Researcher: The target is a bacterial DUF493 domain-containing protein: MNKENNINKAPNPEEFYKKLHTQLEDHHNFPEDYTFKFIIENNPSLLTDIYKVFDETKNTFSTRESSNGKYISCTIVAFVLDAEHVIRLYKETAKIDGVIML

The starting nanobody, numbered sequentially, is: QVQLVESGGGLVQAGGSLRLSCAASRRRAIFGVVAWFRQAPGKEREFVAKIEWGSGSTTYGDSVKGRFTISRDNAEYLVYLQMDSLKPEDTAVYYCAARRFANDPTAEEFFAYWGQGTQVTVSS

The predicted pose of the binder on its target:
């Protein structure tokens, strides 16, 4: 399977997260609810892995299957403390093989 | 949260041109990929074009290759869809969509942020 579709393979992931950090500080008034969106293959163990990442937060977790049943769309509205908290949650989720970050 | 806003839709004769624009509700919003989709009456939503912001790399749906051009304005944080040689079959609501992270998929479920759509009508 070709890994070119893995969004965690940016050529310089630290530079990407540095830019994201600046944008988060410019566009948000933390602490606040932040919406995370992920796509996974239709595999319940991947859902469990994502739940564990977000268990530290007060959150609402919802899922929807794609029309062909191949994927699950995950939407997590989590109360986050600051931009660093958002970035850490993204980085922890990125460690899960098979999660596509949106 | 960030919202996308399309503009530039309207009525045009076949063979004509239109340029659509897509802007974020927040200044200097950064997305990894911005795309256009369209939905004609009675049809499923279809991928039109995408641009990867960092690289400038573009991808087009087969039905629009050679006629449509997606581009970006880095200074204004805008994405455009230039539509040339328009046909009645291009009549649809056009949606701007985006995701924060760079990747290749073009199916609509891989896009997290959406505009409300702008109508394009091409008369014969």
């Amino acid at each position: 399977m070709n890994k070119e579709n893995n969004i965690n393979k940016a050529p310089n992931p630290e530079e990407f997260y540095k830019k994201l950090h600046t944008q988060l500080e410019d566009h948000h008034n933390f602490p606040e609810d932040y919406t995370f969106k992920f796509i996974i293959e239709n595999n319940p163990s991947l859902l469990t892995d994502i739940y564990k990442v977000f268990d530290e937060t007060k959150n609402t977790f919802s899922t929807r299957e794609s029309s062909n049943g191949k994927y699950i769309s995950c939407t997590i509205v989590a109360f986050v403390l600051d931009a660093e908290h958002v970035i850490r949650l993204y980085k922890e989720t990125a460690k899960i093989d098979g999660v596509i970050m949106l | 949260q960030v919202q996308l806003v399309e503009s530039g839709g309207g009525l045009v004769q076949a063979g004509g041109s239109l340029r659509l624009s897509c802007a974020a509700s927040r200044r200097r919003a950064i997305f990894g990929v911005v795309a256009w989709f369209r939905q004609a009456p009675g049809k499923e939503r279809e991928f039109v074009a995408k641009i990867e912001w960092g690289s400038g790399s573009t991808t087009y749906g087969d039905s629009v290759k050679g006629r449509f051009t997606i581009s970006r304005d880095n200074a204004e944080y805008l994405v455009y869809l230039q539509m040339d040689s328009l046909k009645p079959e291009d009549t649809a609501v056009y949606y701007c969509a985006a995701r924060r992270f760079a990747n290749d998929p073009t199916a609509e479920e891989f896009f997290a942020y959406w505009g409300q759509g702008t109508q394009v009508t091409v008369s014969s």

Modeller: All structures and binding effects here are computed predictions, not measurements.

Researcher: The first step changes the binder's arginine 26 to phenylalanine and phenylalanine 110 to valine. Arg26, in CDR1, hydrogen-bonds to target His27's backbone; Phe110, in CDR3, rests against target Ile39, Tyr71 and Ile100. Should affinity increase?

Modeller: No, a large decrease is expected, with no reliable pose. Phenylalanine cannot supply that hydrogen bond and valine covers less surface; either could matter.

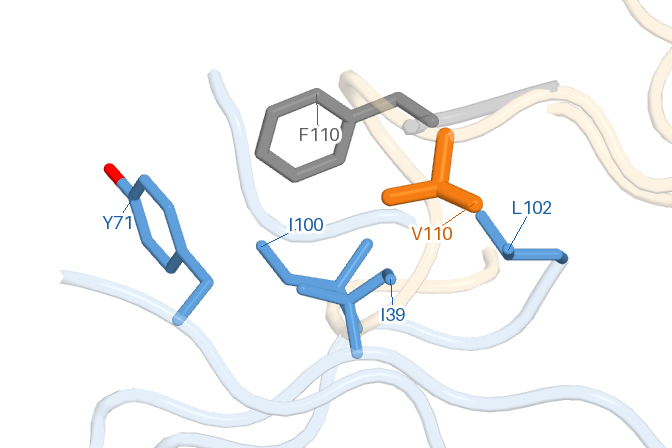
Phenylalanine 110 to valine on the earlier pose, near target Ile39, Tyr71 and Ile100 (old side chain gray, new orange, target blue). Here and below, any dashes link polar atoms that lie close in one sampled model; the text counts only contacts that most of the models share.

Researcher: Next come arginine 28 to lysine and phenylalanine 110 to isoleucine. Binder Arg28 forms a salt bridge with target Asp26. Is this an improvement?

Modeller: No, a large predicted step backward, with no dependable placement. Lysine keeps the charge, so I suspect the lost ring, though neither edit is isolated.

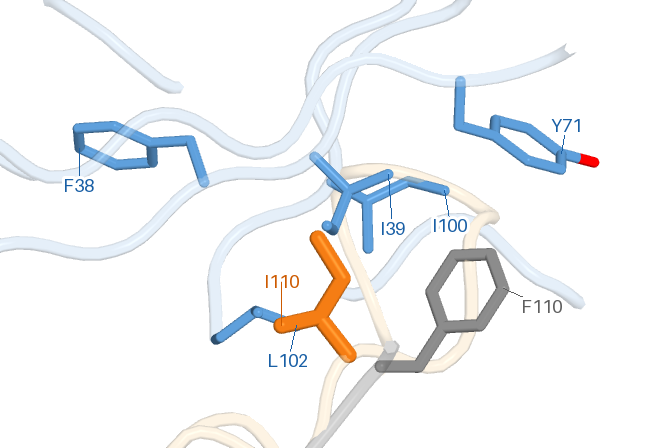
Phenylalanine 110 to isoleucine on the earlier pose, near target Ile39 and Tyr71.

Researcher: Rate isoleucine 30 to alanine for affinity. This CDR1 residue lies against target Lys19 and Gln23.

Modeller: Negative, by prediction. Its backbone hydrogen bond to target Gln23 survives, but its packing disappears, the pose shifts and binder Arg28 loses its salt bridge. Bulk here probably steadies the loop.

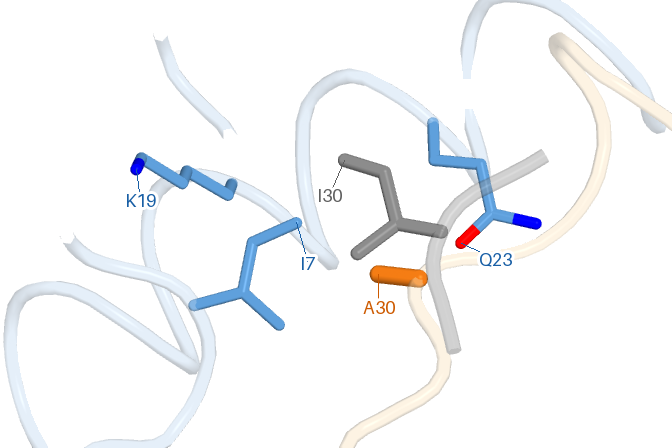
Isoleucine 30 to alanine, near target Lys19 and Gln23.

Researcher: Take phenylalanine 101 to proline with phenylalanine 110 to leucine. Binder Phe101, in CDR3, contacts target Ile7, Phe16, Tyr90, Met101 and Leu102. Is binding expected to strengthen?

Modeller: No, it is expected to weaken greatly, and the pose is uncertain. Two rings leave largely hydrophobic patches, and proline may also distort the loop.

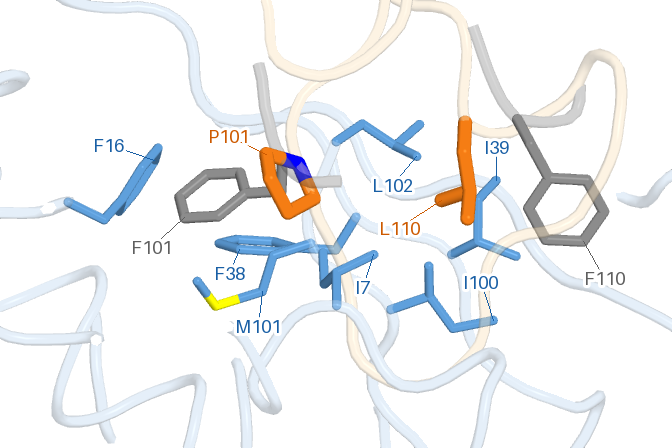
Phenylalanine 101 to proline and phenylalanine 110 to leucine on the earlier pose, near target Phe16 and Ile39.

Researcher: Binder Pro105, in CDR3, has no consistent target contact. Does proline 105 to tyrosine improve on the start?

Modeller: Yes, a predicted improvement, making this the current lead. Tyrosine reaches target Ile100, probably burying more of that hydrophobic strand residue.

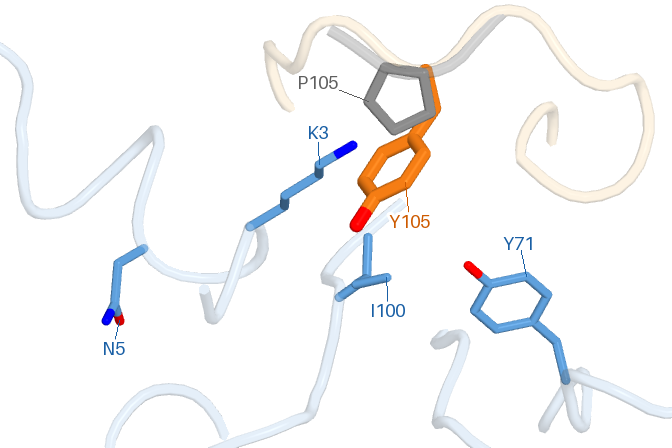
Proline 105 to tyrosine, near target Tyr71 and Ile100.

Researcher: Rate arginine 27 to glutamine with phenylalanine 101 to aspartate. Binder Arg27 hydrogen-bonds through its backbone to target His27; Phe101 occupies its hydrophobic patch.

Modeller: Strongly negative, most likely, with no trustworthy pose. Glutamine could keep a backbone bond, so burying aspartate's charge is the likelier problem.

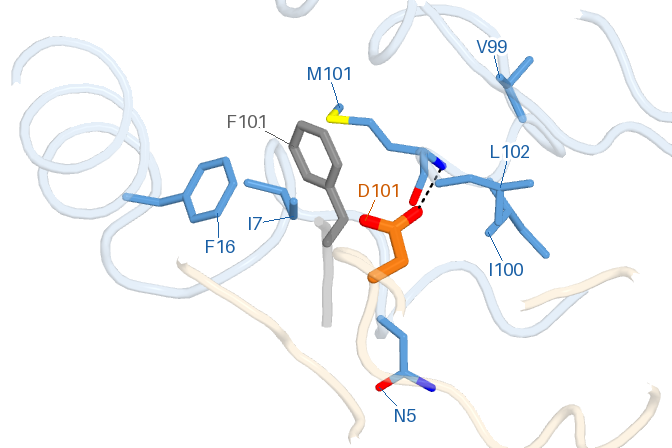
Phenylalanine 101 to aspartate, near target Phe16, Met101 and Leu102.

Researcher: Do arginine 99 to leucine and asparagine 103 to phenylalanine raise affinity? In CDR3, Arg99 leans on target Leu102, while Asn103 grazes target Ile100 and Met101.

Modeller: No, a large drop is expected. Without a credible pose the cause is unclear, but adding hydrophobic residues does not automatically help.

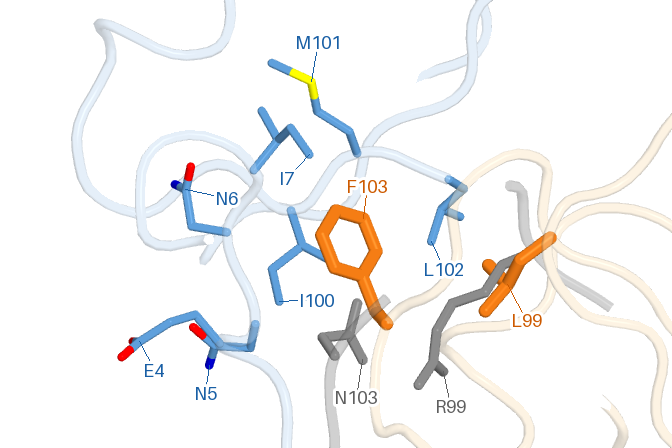
Arginine 99 to leucine and asparagine 103 to phenylalanine, near target Ile100, Met101 and Leu102.

Researcher: Does arginine 27 to asparagine with phenylalanine 110 to leucine beat the current lead? The old residues meet target His27 and the patch around target Ile39, respectively.

Modeller: No, it is predicted far worse, without a settled pose. Every aliphatic replacement for binder Phe110 fares badly, suggesting its flat ring matters, although each comes with another edit.

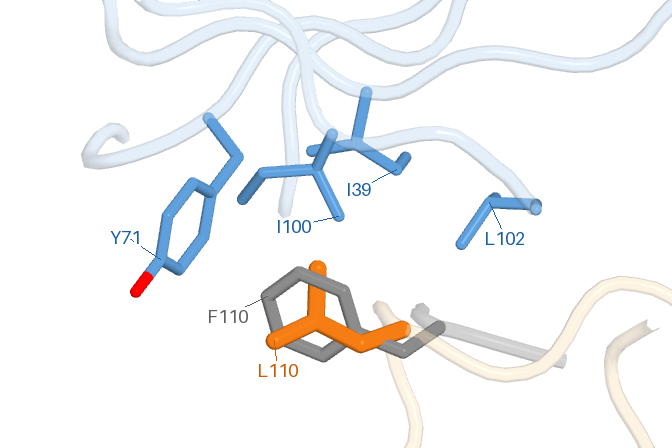
Phenylalanine 110 to leucine, near target Ile39, Tyr71 and Ile100.

Researcher: Rate arginine 26 to histidine with arginine 100 to leucine. Binder Arg26 bonds to target His27's backbone, and binder Arg100 lies against target Leu20.

Modeller: Positive, by prediction, and the pair becomes the current lead. His26 trades the hydrogen bond for packing against target His27. Leu100 brushes target Phe16, Leu20, Tyr34, Tyr90 and Leu102, surroundings that plausibly prefer hydrocarbon to charge, though credit cannot be divided.

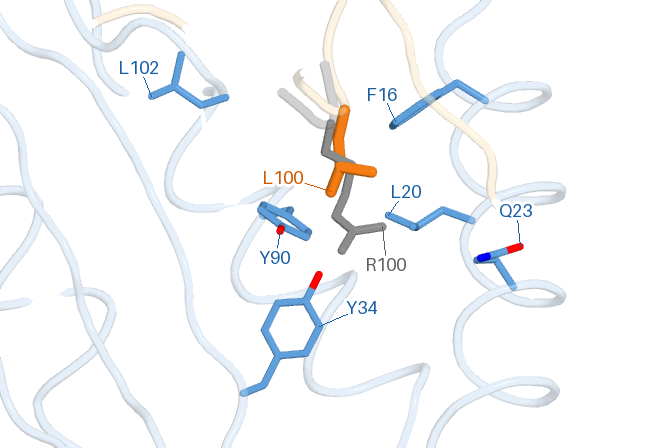
Arginine 100 to leucine, near target Phe16, Leu20 and Tyr90.

Researcher: Now leucine 100 to isoleucine and phenylalanine 101 to threonine. Binder Leu100 has those light contacts; Phe101 meets target Phe16, Tyr17, Tyr90, Met101 and Leu102. Is higher affinity expected?

Modeller: No, a decrease is expected. The pose shifts, and binder Ile100 takes over much of the ring's patch. Thr101 touches target Ile7 and Met101, hydrogen-bonding to the latter's backbone. This apparently compensates only partly.

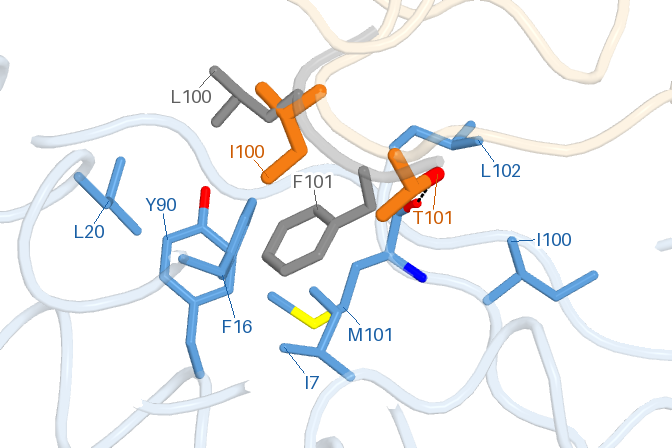
Leucine 100 to isoleucine and phenylalanine 101 to threonine, near target Phe16, Tyr90 and Met101.

Researcher: Is isoleucine 30 to valine with leucine 100 to asparagine an improvement? Binder Ile30 now contacts target Lys19 and Leu20, while Leu100 skims its hydrophobic surroundings.

Modeller: No, a large predicted setback. Val30 makes only a backbone hydrogen bond to target Gln23, and polar Asn100 sits loosely among nonpolar groups. Binder Arg27 and Ala112 also lose their holds on target His27 and Lys37. Reduced hydrophobic burial may explain it.

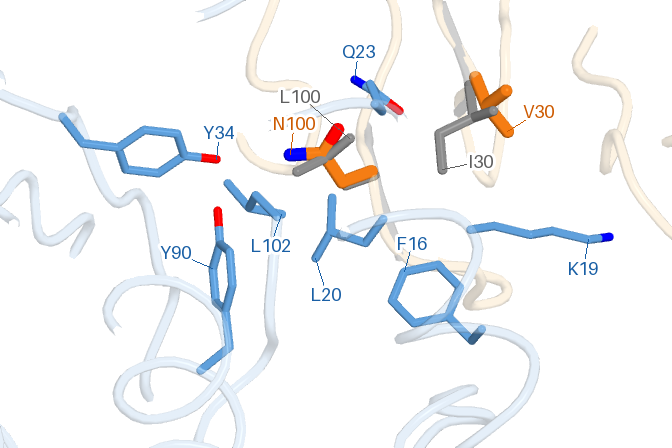
Isoleucine 30 to valine and leucine 100 to asparagine, near target Lys19, Leu20 and Tyr90.

Researcher: Rate phenylalanine 101 to methionine alone, where the ring spans target Phe16, Tyr17, Tyr90, Met101 and Leu102.

Modeller: Strongly negative, most likely. Methionine gains target Ile7 but loses Tyr17, Tyr90 and Leu102. A flexible chain seems a poor substitute for a rigid ring among these aromatics.

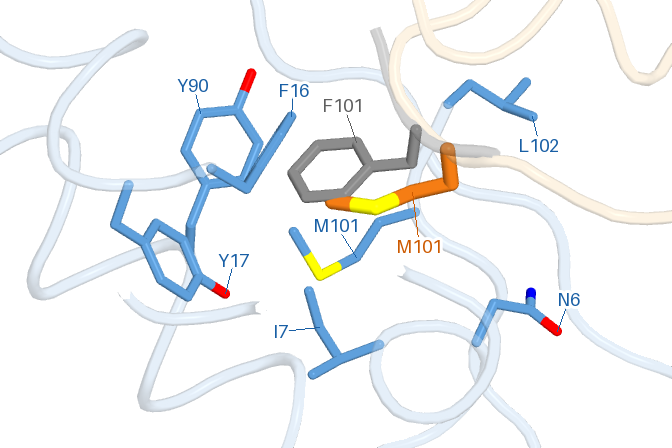
Phenylalanine 101 to methionine, near target Phe16, Tyr17 and Tyr90.

Researcher: Should alanine 29 to valine with isoleucine 30 to phenylalanine increase affinity? Binder Ala29 just reaches target Gln23; Ile30 rests on target Lys19 and Leu20.

Modeller: Yes, an increase is expected, and both join the current lead. Val29 contacts target Gln23 and His27. Phe30 covers target Phe16, Lys19, Leu20 and Gln23, with a backbone bond to Gln23, and binder Trp53 gains target Lys19. Together, the larger side chains probably fit this helix more fully.

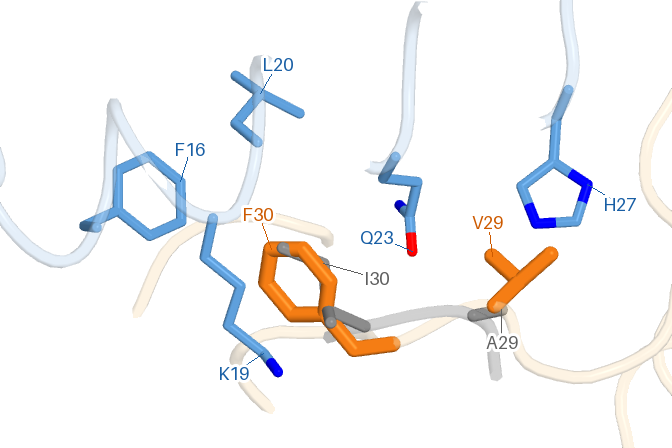
Alanine 29 to valine and isoleucine 30 to phenylalanine, near target Phe16, Gln23 and His27.

Researcher: Does phenylalanine 101 to leucine improve on that? The ring now touches target Phe16, Tyr17, Tyr90 and Met101.

Modeller: No, a large predicted step backward. Leucine reaches only target Ile7 and Met101, and binder Trp53 loses target Lys19. With all three aromatic partners gone, hydrophobicity alone looks insufficient.

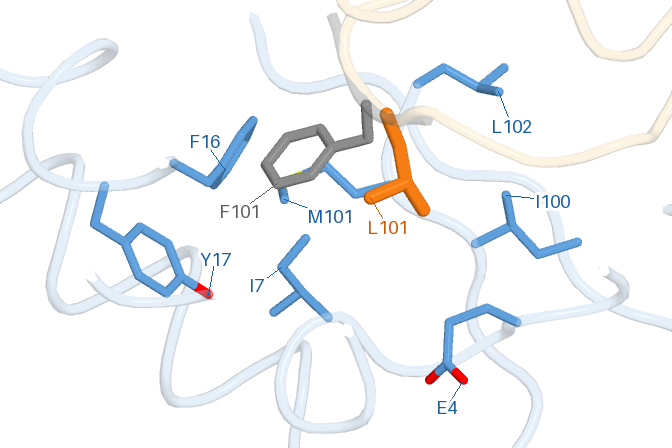
Phenylalanine 101 to leucine, near target Ile7, Phe16 and Met101.

Researcher: Rate histidine 26 to arginine with tryptophan 53 to threonine. Binder His26 now only grazes target His27; Trp53, in CDR2, leans on target Lys19.

Modeller: Positive, by prediction, so both enter the current lead. Arg26 again packs against target His27 and bonds to its backbone, while Thr53 makes no lasting contact. The restored bond may help, and the tryptophan seems dispensable.

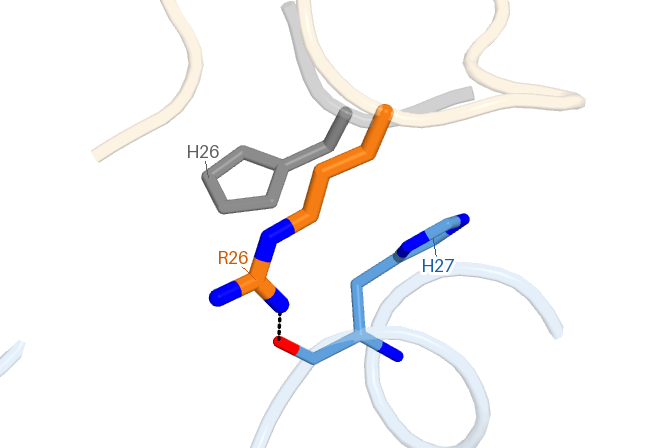
Histidine 26 to arginine, beside target His27.

Researcher: Is affinity expected to rise with arginine 28 to glycine and tyrosine 105 to leucine? Binder Arg28 now skims target Gln23 and His27; Tyr105 rests on target Ile100.

Modeller: No, a decrease is expected. Both replacements keep the same partners, so contacts do not explain it. Glycine might loosen CDR1.

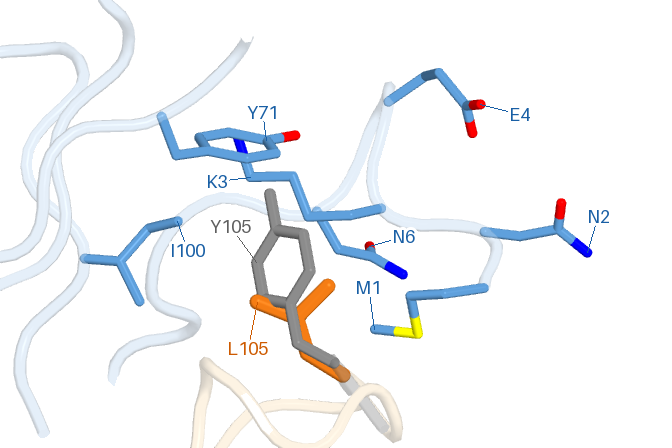
Tyrosine 105 to leucine, near target Tyr71 and Ile100.

Researcher: Which design is best overall?

Modeller: The one carrying Val29, Phe30, Thr53, Leu100 and Tyr105, with Arg26 restored. It is predicted to be far better than the start, with a confidently modelled interface: QVQLVESGGGLVQAGGSLRLSCAASRRRVFFGVVAWFRQAPGKEREFVAKIETGSGSTTYGDSVKGRFTISRDNAEYLVYLQMDSLKPEDTAVYYCAARLFANDYTAEEFFAYWGQGTQVTVSS

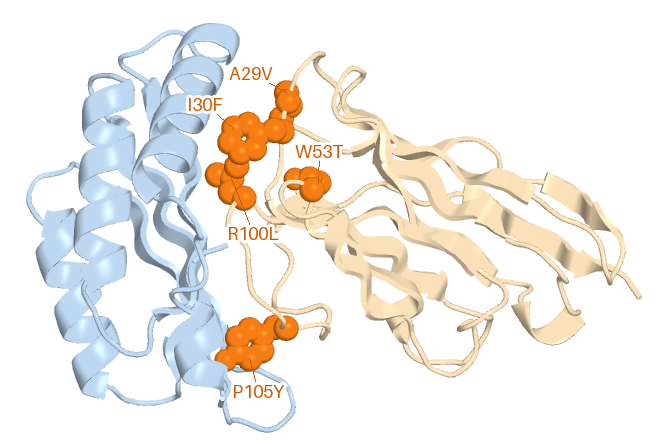
The final complex, target pale blue and binder pale orange, with side chains differing from the start as orange spheres.

Researcher: What does this target want from a binder?

Modeller: The predictions favor aromatic rings on its hydrophobic surfaces. Binder Phe101, against target Phe16, Tyr17 and Tyr90, has the clearest support. Phe110 covers target Ile39, Tyr71 and Ile100, with Tyr105 also reaching Ile100. Binder Val29 and Phe30 supply bulk along the target helix, and Leu100 suits the nonpolar space by target Leu20 and Tyr90.

Polar contacts complete the model: binder Arg26 and Arg27 hydrogen-bond to target His27, while binder Glu52 and Asp104, never varied, form salt bridges with target Lys9. The predictions argue against shrinking binder position 30 or replacing Phe101 and, less directly, against replacing Phe110 or putting a polar residue at binder position 100.